# Reshaping a minibinder for an ASCH domain-containing protein

Our target was an ASCH domain-containing protein from Alphaproteobacteria, possibly one domain of it: MADTIPAITVWQPWATLIALKLKPWEFRKWPAPKSLVGRRLAIHAGARPMKKDELKELLLMLRKEGEMGTGLEVEPSIELLERCLAGLALPLSHIVCTVRLGTPILASQLPARYVDSDRINHQMFAWPMEEVRALEPPVPATGAQGFWNWKGADAHG

We began with this 70-residue minibinder: MSEEFKEVMEVVEELKEFAKKEGVDPNLVKELQILAMGDDKAMRETFIKALRENGAEILKEYRAMKAALQ

The predicted pose of the binder on its target:
């Protein structure tokens, strides 16, 4: 049996924030078609290392604007990011969770502007990250940019 | 003919030319056109703008998603 699922690569800390249910929306340039809605997607943490100044900027936004400016669960996200600044390494080049893709909405329809990787100005559609199942431990994978097929799907259940 | 419909058709024609040039399946452009003509007005207007600004990139990403579903 070919047991693959579509995977999407995102940078850290965003991949882990999804896995911890702290980031309920993934922002994209296009709405998901009906054929993708309801499907399981693997969330792949890319190889790009976290940058200290980007973490500090996100922390500042969390502290100044909270959930309304970031779309993140404020206190747990601050705690995670402070640990990252203090040296906590997050998985790179690993599948960190699977999610069920909900029905997309416009980012402008959310109560706050959400911060996403480095693409906030290009990302007008919010894709719901539902029914998150963290992989413990995360599974190594060399992904591709964007969508790709992850052949390790049997391990996640 | 509404101004919105004219915008959709202009974007679609540009995407068709891009698809021809790059060897992208023209049915994918048709699928994006359907998404751009959906029932929700705000979604339509936003997606038409996204296609005008980033249509080639969106078409390539859409193709990658379709391939990943196979």
């Amino acid at each position: 049996m070919a047991d693959t699922i579509p995977a999407i690569t995102v940078w850290q800390p965003w991949a882990t924030l999804i896995a911890l249910k702290l980031k309920p929306w993934e922002f994209r340039k296009w709405p998901a078609p009906k054929s993708l809605v309801g499907r399981r997607l693997a969330i792949h943490a890319g190889a790009r290392p976290m940058k200290k100044d980007e973490l500090k900027e996100l922390l500042l936004m969390l502290r100044k604007e909270g959930e309304m400016g970031t779309g993140l669960e404020v206190e747990p996200s601050i705690e995670l990011l402070e640990r990252c600044l203090a040296g906590l390494a997050l998985p790179l080049s690993h599948i960190v969770c699977t999610v069920r893709l909900g029905t997309p909405i416009l980012a402008s329809q959310l109560p706050a502007r959400y911060v996403d990787s480095d693409r906030i100005n290009h990302q007008m559609f919010a894709w719901p990250m539902e029914e998150v199942r963290a992989l413990e431990p995360p599974v190594p994978a060399t992904g591709a940019q964007g969508f790709w097929n992850w052949k390790g799907a049997d391990a996640h259940g | 003919m509404s101004e919105e419909f004219k915008e959709v058709m202009e974007v679609v024609e540009e995407l068709k030319e891009f698809a021809k040039k790059e060897g992208v399946d023209p049915n994918l452009v048709k699928e994006l056109q359907i998404l751009a003509m959906g029932d929700d007005k705000a979604m339509r207007e936003t997606f038409i703008k996204a296609l005008r600004e980033n249509g080639a990139e969106i078409l390539k990403e859409y193709r990658a998603m379709k391939a990943a579903l196979q």

Let's walk along the site, following the binder's third helix. Its Met43 and Thr46 lay against a hydrophobic patch formed by target Leu106, Met124 and Phe125. In the middle, binder Phe47, Ile58, Glu61, Tyr62 and Met65 gathered around target Trp30, while binder Glu57 paired with target Lys29. At the far end, binder Ala68 and Leu69 reached a surface made of target Pro6, Leu36, Phe147 and Trp148.

Every structure and every change in binding here was predicted, not measured. Each trial was built on and compared with the best design so far, which I'll call the reference. Replacements always refer to the binder.

## Around target Trp30 and Lys29

Trial 1 changed Phe47 to Ile and Met65 to Phe, and the modelled interaction got weaker. Both new side chains kept their other target neighbors but lost Trp30. Some contacts formed elsewhere and others disappeared. Hydrophobic character alone was apparently insufficient, and the shape needed to reach that indole ring may have mattered.

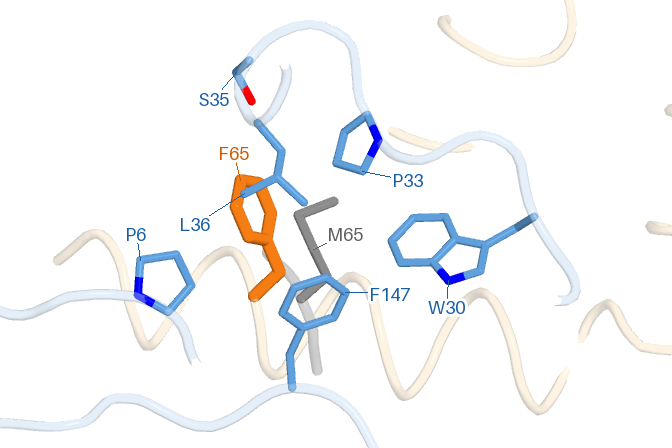
Met65 to Phe, with the old side chain gray, the new one orange, and target residues including Trp30, Pro33 and Phe147 blue. The close-ups each come from a single predicted structure, whose polar contacts are dashed; some don't hold up in repeat predictions, and the text doesn't count them.

Trial 2 made two third-helix replacements, Asn54 to Gln and Glu61 to Gln. Predicted binding was much weaker. Asn54 had only grazed target Lys29, whereas Glu61 had rested on target Trp30 and hydrogen-bonded to it. A neutral amide might be a poorer partner there than a carboxylate, but the variant could not be placed reliably, so its contacts were unknown.

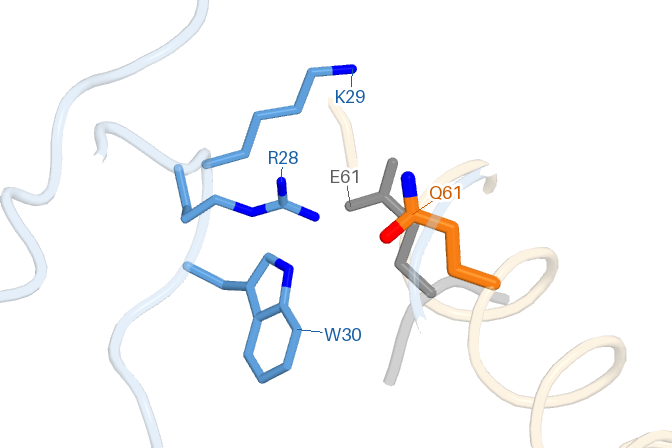
Glu61 to Gln, overlaid on the reference pose beside target Arg28, Lys29 and Trp30.

Ala50 to Leu and Met65 to Gln, in the same helix, made up trial 3, which the calculation strongly disfavored. No dependable arrangement emerged. Ala50 had hardly reached the target, but Met65 had nestled among target Trp30, Pro33, Leu36 and Phe147. A polar amide would plausibly suit those greasy surroundings poorly.

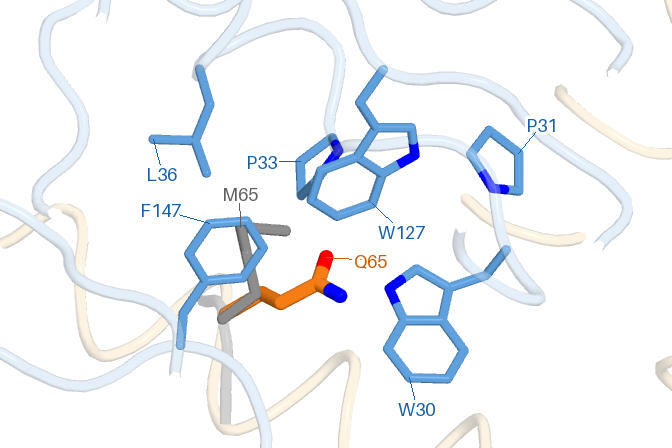
Met65 to Gln among target Trp30, Pro33, Leu36 and Phe147.

Trial 4 combined Thr46 to Ser, Glu57 to Tyr, Ile58 to Leu and Ala67 to Leu along the third helix, and was predicted to weaken binding greatly. It removed a methyl group from the hydrophobic patch, took away the charge paired with target Lys29, reshaped a contact with target Trp30, and added bulk near target Asn149. Without a trustworthy model of the complex, I can't separate those effects.

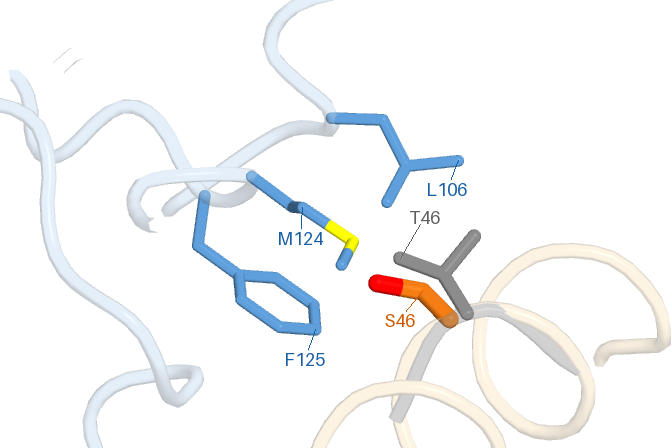
Thr46 to Ser, overlaid on the reference pose beside target Leu106, Met124 and Phe125.

In trial 5, Ala50 to Leu came with Glu57 to Asp, and predicted binding was weaker. Leucine now reached target Lys29 and Phe125, but aspartate, one carbon shorter than glutamate, lost the salt bridge to that lysine. The loss may have outweighed the new packing, or the leucine may itself have fitted poorly. The starting design remained the reference.

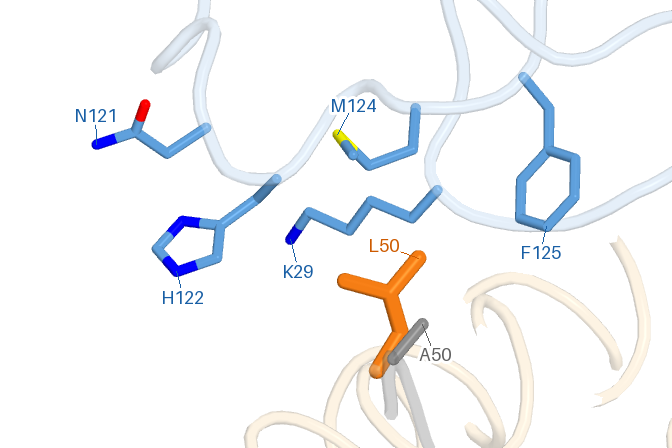
Ala50 to Leu near target Lys29, His122 and Phe125.

## From target Leu106 across the central surface

Trial 6 changed Val8 to Leu in the first helix and Ala42 to Glu early in the third. The modelled interaction got stronger, and both replacements entered the reference. Position 8 had no lasting target contact in either form. At 42, alanine had scarcely reached target Leu106, while glutamate lay against it, presumably using its longer carbon stem. That offered a possible explanation, although neither replacement was tested alone.

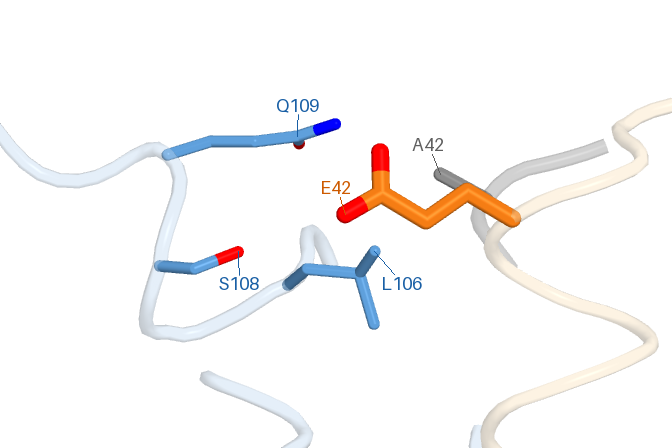
Ala42 to Glu beside target Leu106, Ser108 and Gln109.

Trial 7 brought Leu35 to Thr in the second helix, with Glu42 to Lys, Phe47 to Tyr and Glu61 to Gly. The set was predicted to be highly deleterious. Thr35 still met target Pro31, but Lys42 only brushed target Leu106. Tyr47 lost target Trp30, and Gly61, having no side chain, gave up the hydrogen bond to it. New contacts elsewhere apparently could not compensate.

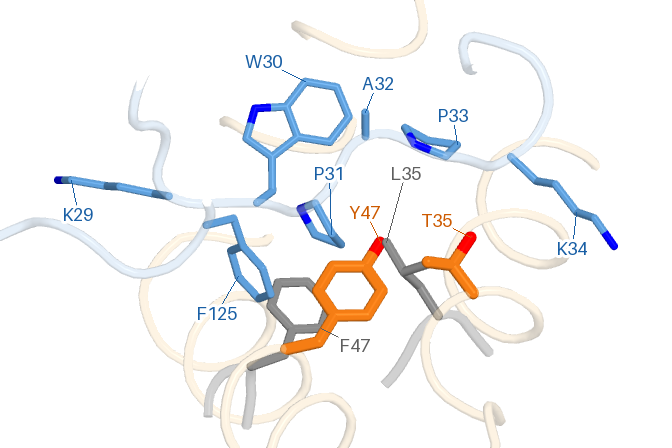
Phe47 to Tyr and Leu35 to Thr near target Trp30, Pro31 and Phe125.

With Glu42 to Lys and Glu57 to Pro, trial 8 gave far weaker predicted binding. The two glutamates had supplied packing against target Leu106 and the salt bridge to target Lys29. Proline also tends to disrupt helices, though the binder's placement was too uncertain to show what happened.

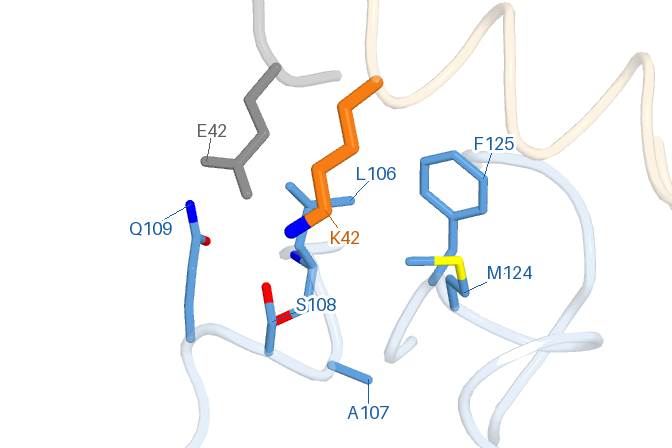
Glu42 to Lys, overlaid on the reference pose near target Leu106 and Gln109.

Trial 9 paired Glu31 to Arg, in the second helix, with Leu69 to Ala. The calculation heavily disfavored it and found no reliable docking. Glu31 had made no persistent target contact, while Leu69 had covered target Pro6 and Leu36. Trimming the leucine may have removed a hydrophobic anchor.

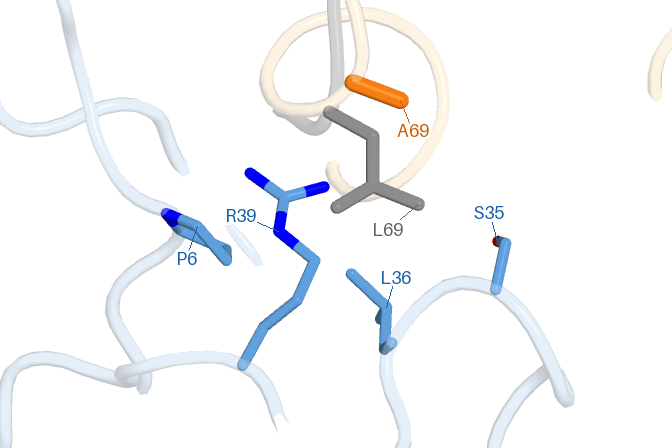
Leu69 to Ala near target Pro6, Leu36 and Arg39.

Phe47 to Tyr and Tyr62 to Arg followed in trial 10, and were predicted to weaken binding sharply. Both original rings had leaned on target Trp30, with Tyr62 also touching target Pro33. Adding a hydroxyl to one and exchanging the other for a charged chain may have spoiled this aromatic cluster, but the new contacts could not be established.

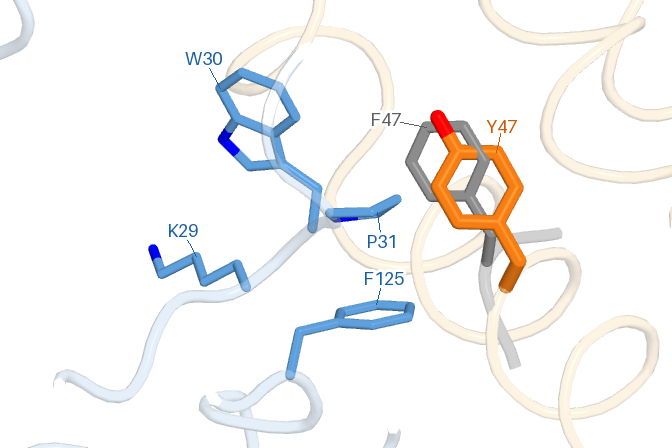
Phe47 to Tyr beside target Lys29, Trp30, Pro31 and Phe125.

Trial 11 repeated Phe47 to Tyr, now with Glu61 to Asp. The modelled interaction became much weaker. Tyr47 kept target Trp30 and Pro31 but lost target Phe125. Asp61 touched target Trp30 and Phe147, yet no longer made the hydrogen bond. These conservative replacements suggested that small differences in polarity or reach could be costly here.

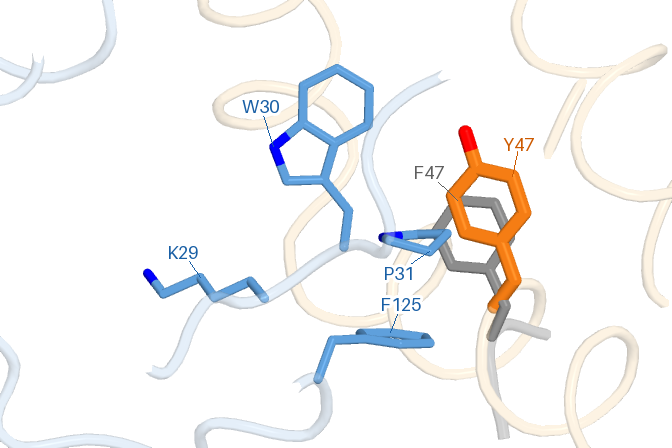
Phe47 to Tyr among target Trp30, Pro31 and Phe125.

Trial 12, Met37 to Glu in a loop and Thr46 to Ala, was predicted to be deleterious. Position 37 had no regular target partner before or after. Threonine had touched target Leu106, Met124 and Phe125, and alanine retained only the phenylalanine. Binder Leu35, Phe47 and Met65 also lost some packing, so the cost could have come from either replacement.

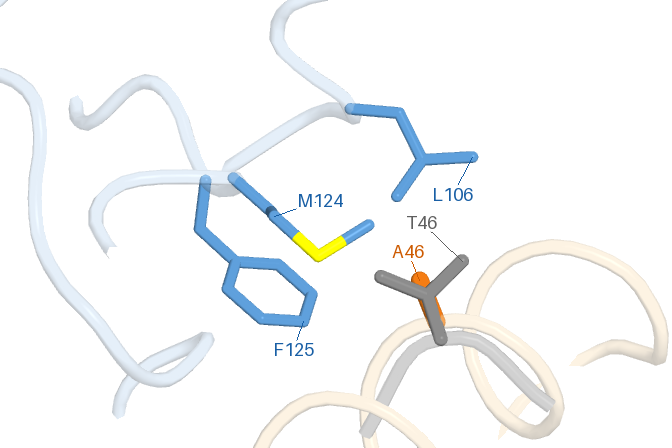
Thr46 to Ala facing target Leu106, Met124 and Phe125.

In trial 13, Glu42 to Phe and Phe47 to Gly made predicted binding far weaker, leaving no credible pose. Glycine removed the ring that had spanned target Trp30, Pro31 and Phe125, and may have loosened the helix. Offering a new ring near target Leu106 did not make up for that.

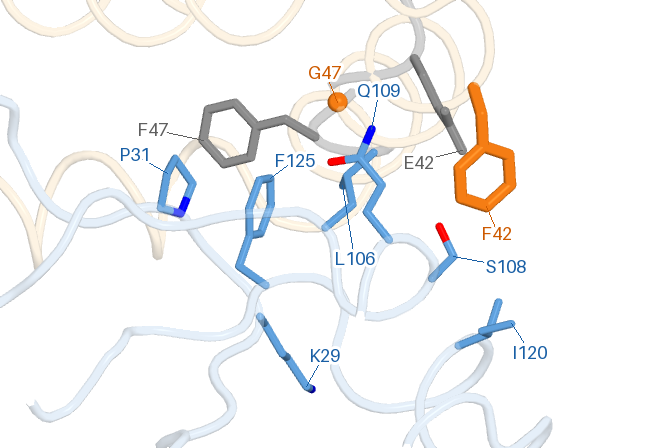
Glu42 to Phe and Phe47 to Gly near target Pro31, Leu106 and Phe125.

Trial 14 combined Glu57 to Ala, Glu61 to Lys, Tyr62 to Met and Ala67 to Leu. It was strongly disfavored by the calculation, and the complex remained unresolved. The binder gave up its acidic partner for target Lys29, along with the carboxylate and a ring beside target Trp30. Putting a positive charge near that target lysine may have added repulsion.

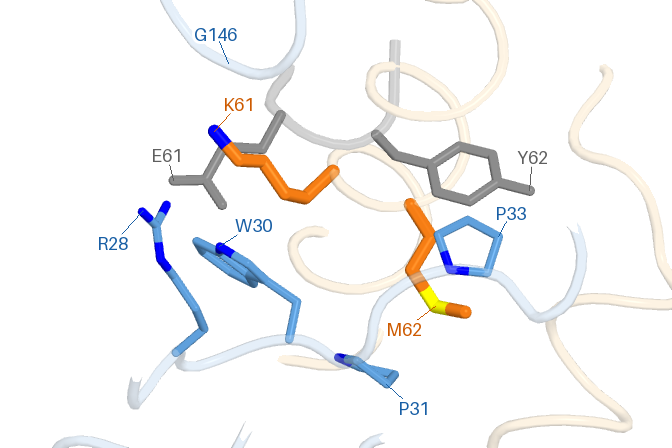
Glu61 to Lys and Tyr62 to Met near target Arg28, Trp30 and Pro33.

## Beside target Met124 and Phe125

Trial 15 joined Thr46 to Ala with Ala50 to Ser. This pair was predicted to strengthen binding and was carried into the reference. Ala46 lost target Leu106 but kept target Met124 and Phe125. Ser50 hydrogen-bonded to the backbone of target Lys29, a residue that alanine had merely skimmed. Since Thr46 to Ala had also appeared in trial 12, the new hydroxyl seemed the likelier contributor, though it was never isolated.

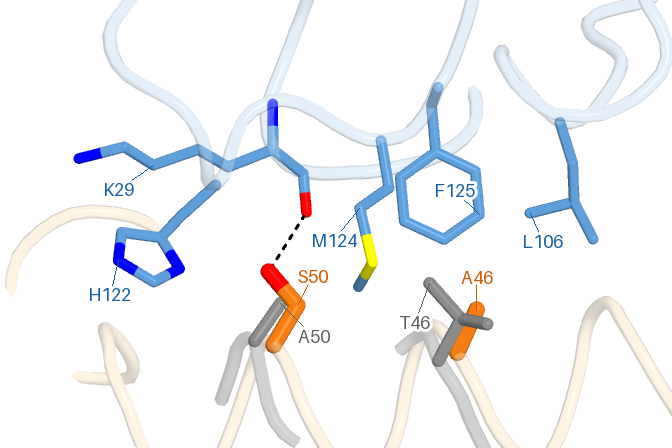
Thr46 to Ala and Ala50 to Ser beside target Lys29, Met124 and Phe125.

Trial 16 introduced Glu31 to Arg, Ala46 to Glu, Phe47 to Tyr and Tyr62 to Trp. Predicted binding was much weaker, with no convincing placement of the binder. A charge against target Met124 and Phe125 could have been costly, as could enlarging both rings that had adjoined target Trp30.

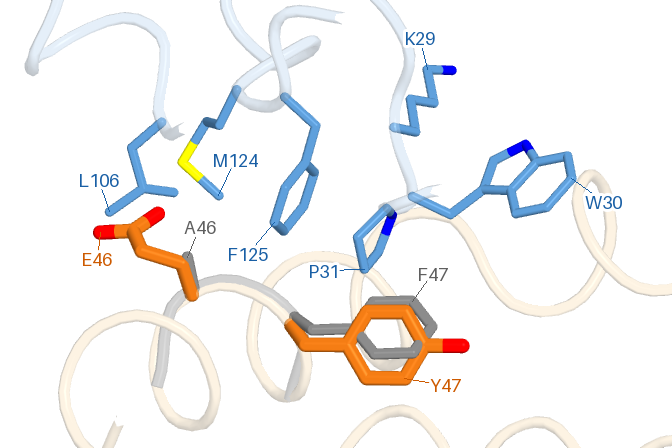
Phe47 to Tyr and Ala46 to Glu, overlaid on the reference pose near target Trp30, Met124 and Phe125.

## The ends of the binder's third helix

Glu42 to Arg and Leu69 to Ser, in trial 17, were predicted to be severely deleterious. In the current reference, Glu42 had hydrogen-bonded to target Gln109, which arginine only grazed. Ser69 left target Pro6 and Leu36 for backbone hydrogen bonds with target Gly143 and Ala144. The binder shifted, and its Ser50 and Asn54 lost their hydrogen bonds to target Lys29. Contacts at the helix ends may therefore have helped align the middle.

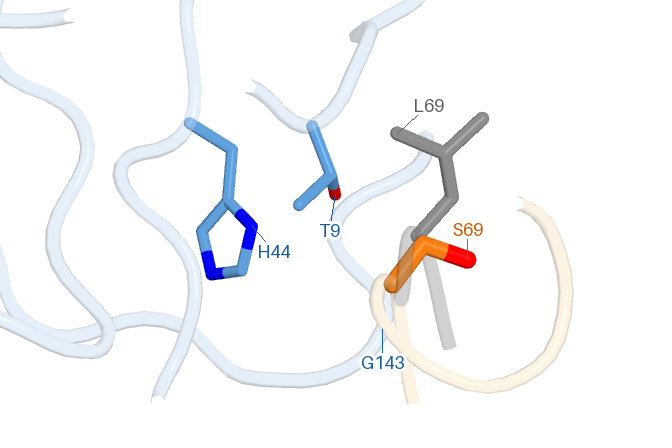
Leu69 to Ser near target Thr9, His44 and Gly143, with the old binder overlaid on the new pose.

Trial 18 changed Met65 to Pro and the terminal Gln70 to Tyr, and the modelled interaction got far weaker. Position 65 left its hydrophobic pocket for target Gln145, while position 70, previously free, just brushed target Asp118. Again the binder moved, breaking the same hydrogen bonds to target Lys29. Proline plausibly cost both packing and helical regularity.

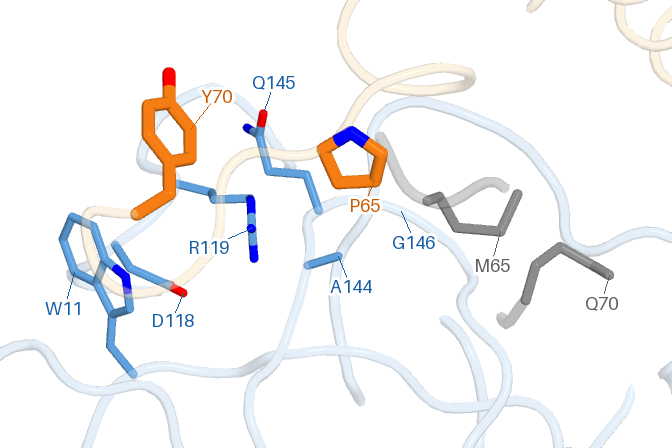
Met65 to Pro and Gln70 to Tyr near target Asp118 and Gln145, with the old binder overlaid on the new pose.

Trial 19 spanned all three helices: Phe5 to Glu and Val11 to Ile in the first, Ile34 to Glu in the second, and Ala67 to Glu in the third. The calculation favored it, and it became the reference. Of the old residues, only Ala67 had even grazed the target, at Asn149, and none of the new ones held a contact. A salt bridge between binder Glu61 and target Arg28 was also lost. The contacts did not explain this result.

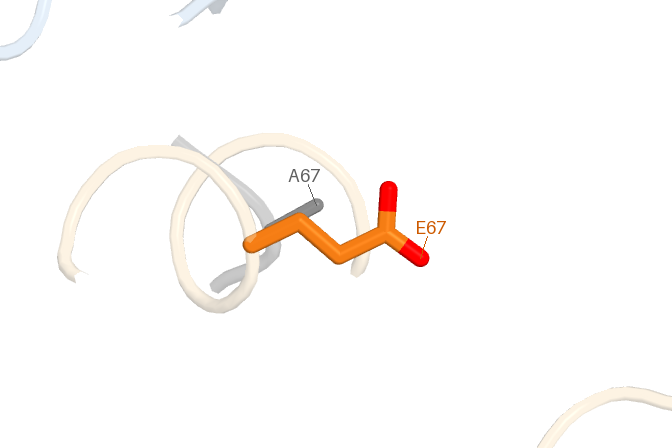
Ala67 to Glu, with no target residue close enough to be drawn.

## The whole interface

The design from trial 19 was the best overall, with far stronger predicted binding than the start. It carried Val8 to Leu and Ala42 to Glu from trial 6, Thr46 to Ala and Ala50 to Ser from trial 15, and the four replacements we just discussed.

Its sequence was: MSEEEKELMEIVEELKEFAKKEGVDPNLVKELQELAMGDDKEMREAFIKSLRENGAEILKEYRAMKEALQ

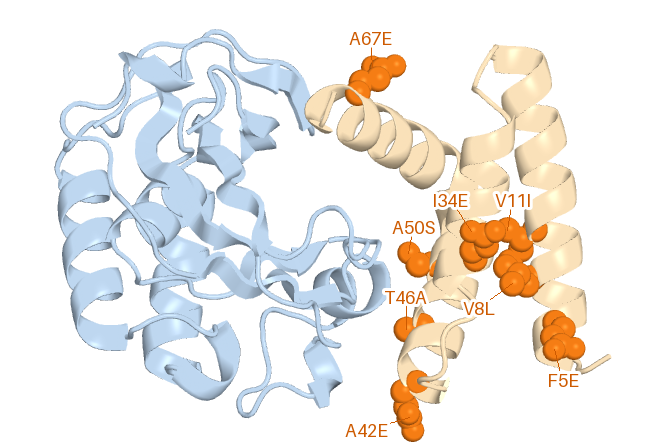
The final complex, with the target pale blue, the binder pale orange, and side chains that differ from the start as orange spheres.

So what did this target want? The predictions favored a helix that closely surrounded target Trp30, using binder Phe47 and Tyr62 as aromatic partners, Ile58 and the flexible Met65 for hydrophobic packing, and Glu61 for a hydrogen bond. On one flank, binder Met43 and Ala46 covered the patch around target Phe125, with glutamate at neighboring position 42. On the other, small Ala68 and larger Leu69 fitted the surface around target Pro6. Binder Leu35 added packing against target Pro31 and Pro33, while the short polar Ser50 and Asn54 hydrogen-bonded to target Lys29.

The predictions disfavored designs that replaced binder Phe47, even with tyrosine, or shortened, neutralized or reversed the charge of Glu61. The same held for designs that replaced Glu57, Tyr62 or Met65, trimmed Leu69, placed a positive charge at 42, or put proline in the third helix. Because every trial combined replacements, these preferences remained inferences. Taken together, they favored preserving the close fit around target Trp30 and exploring small additions along its edges.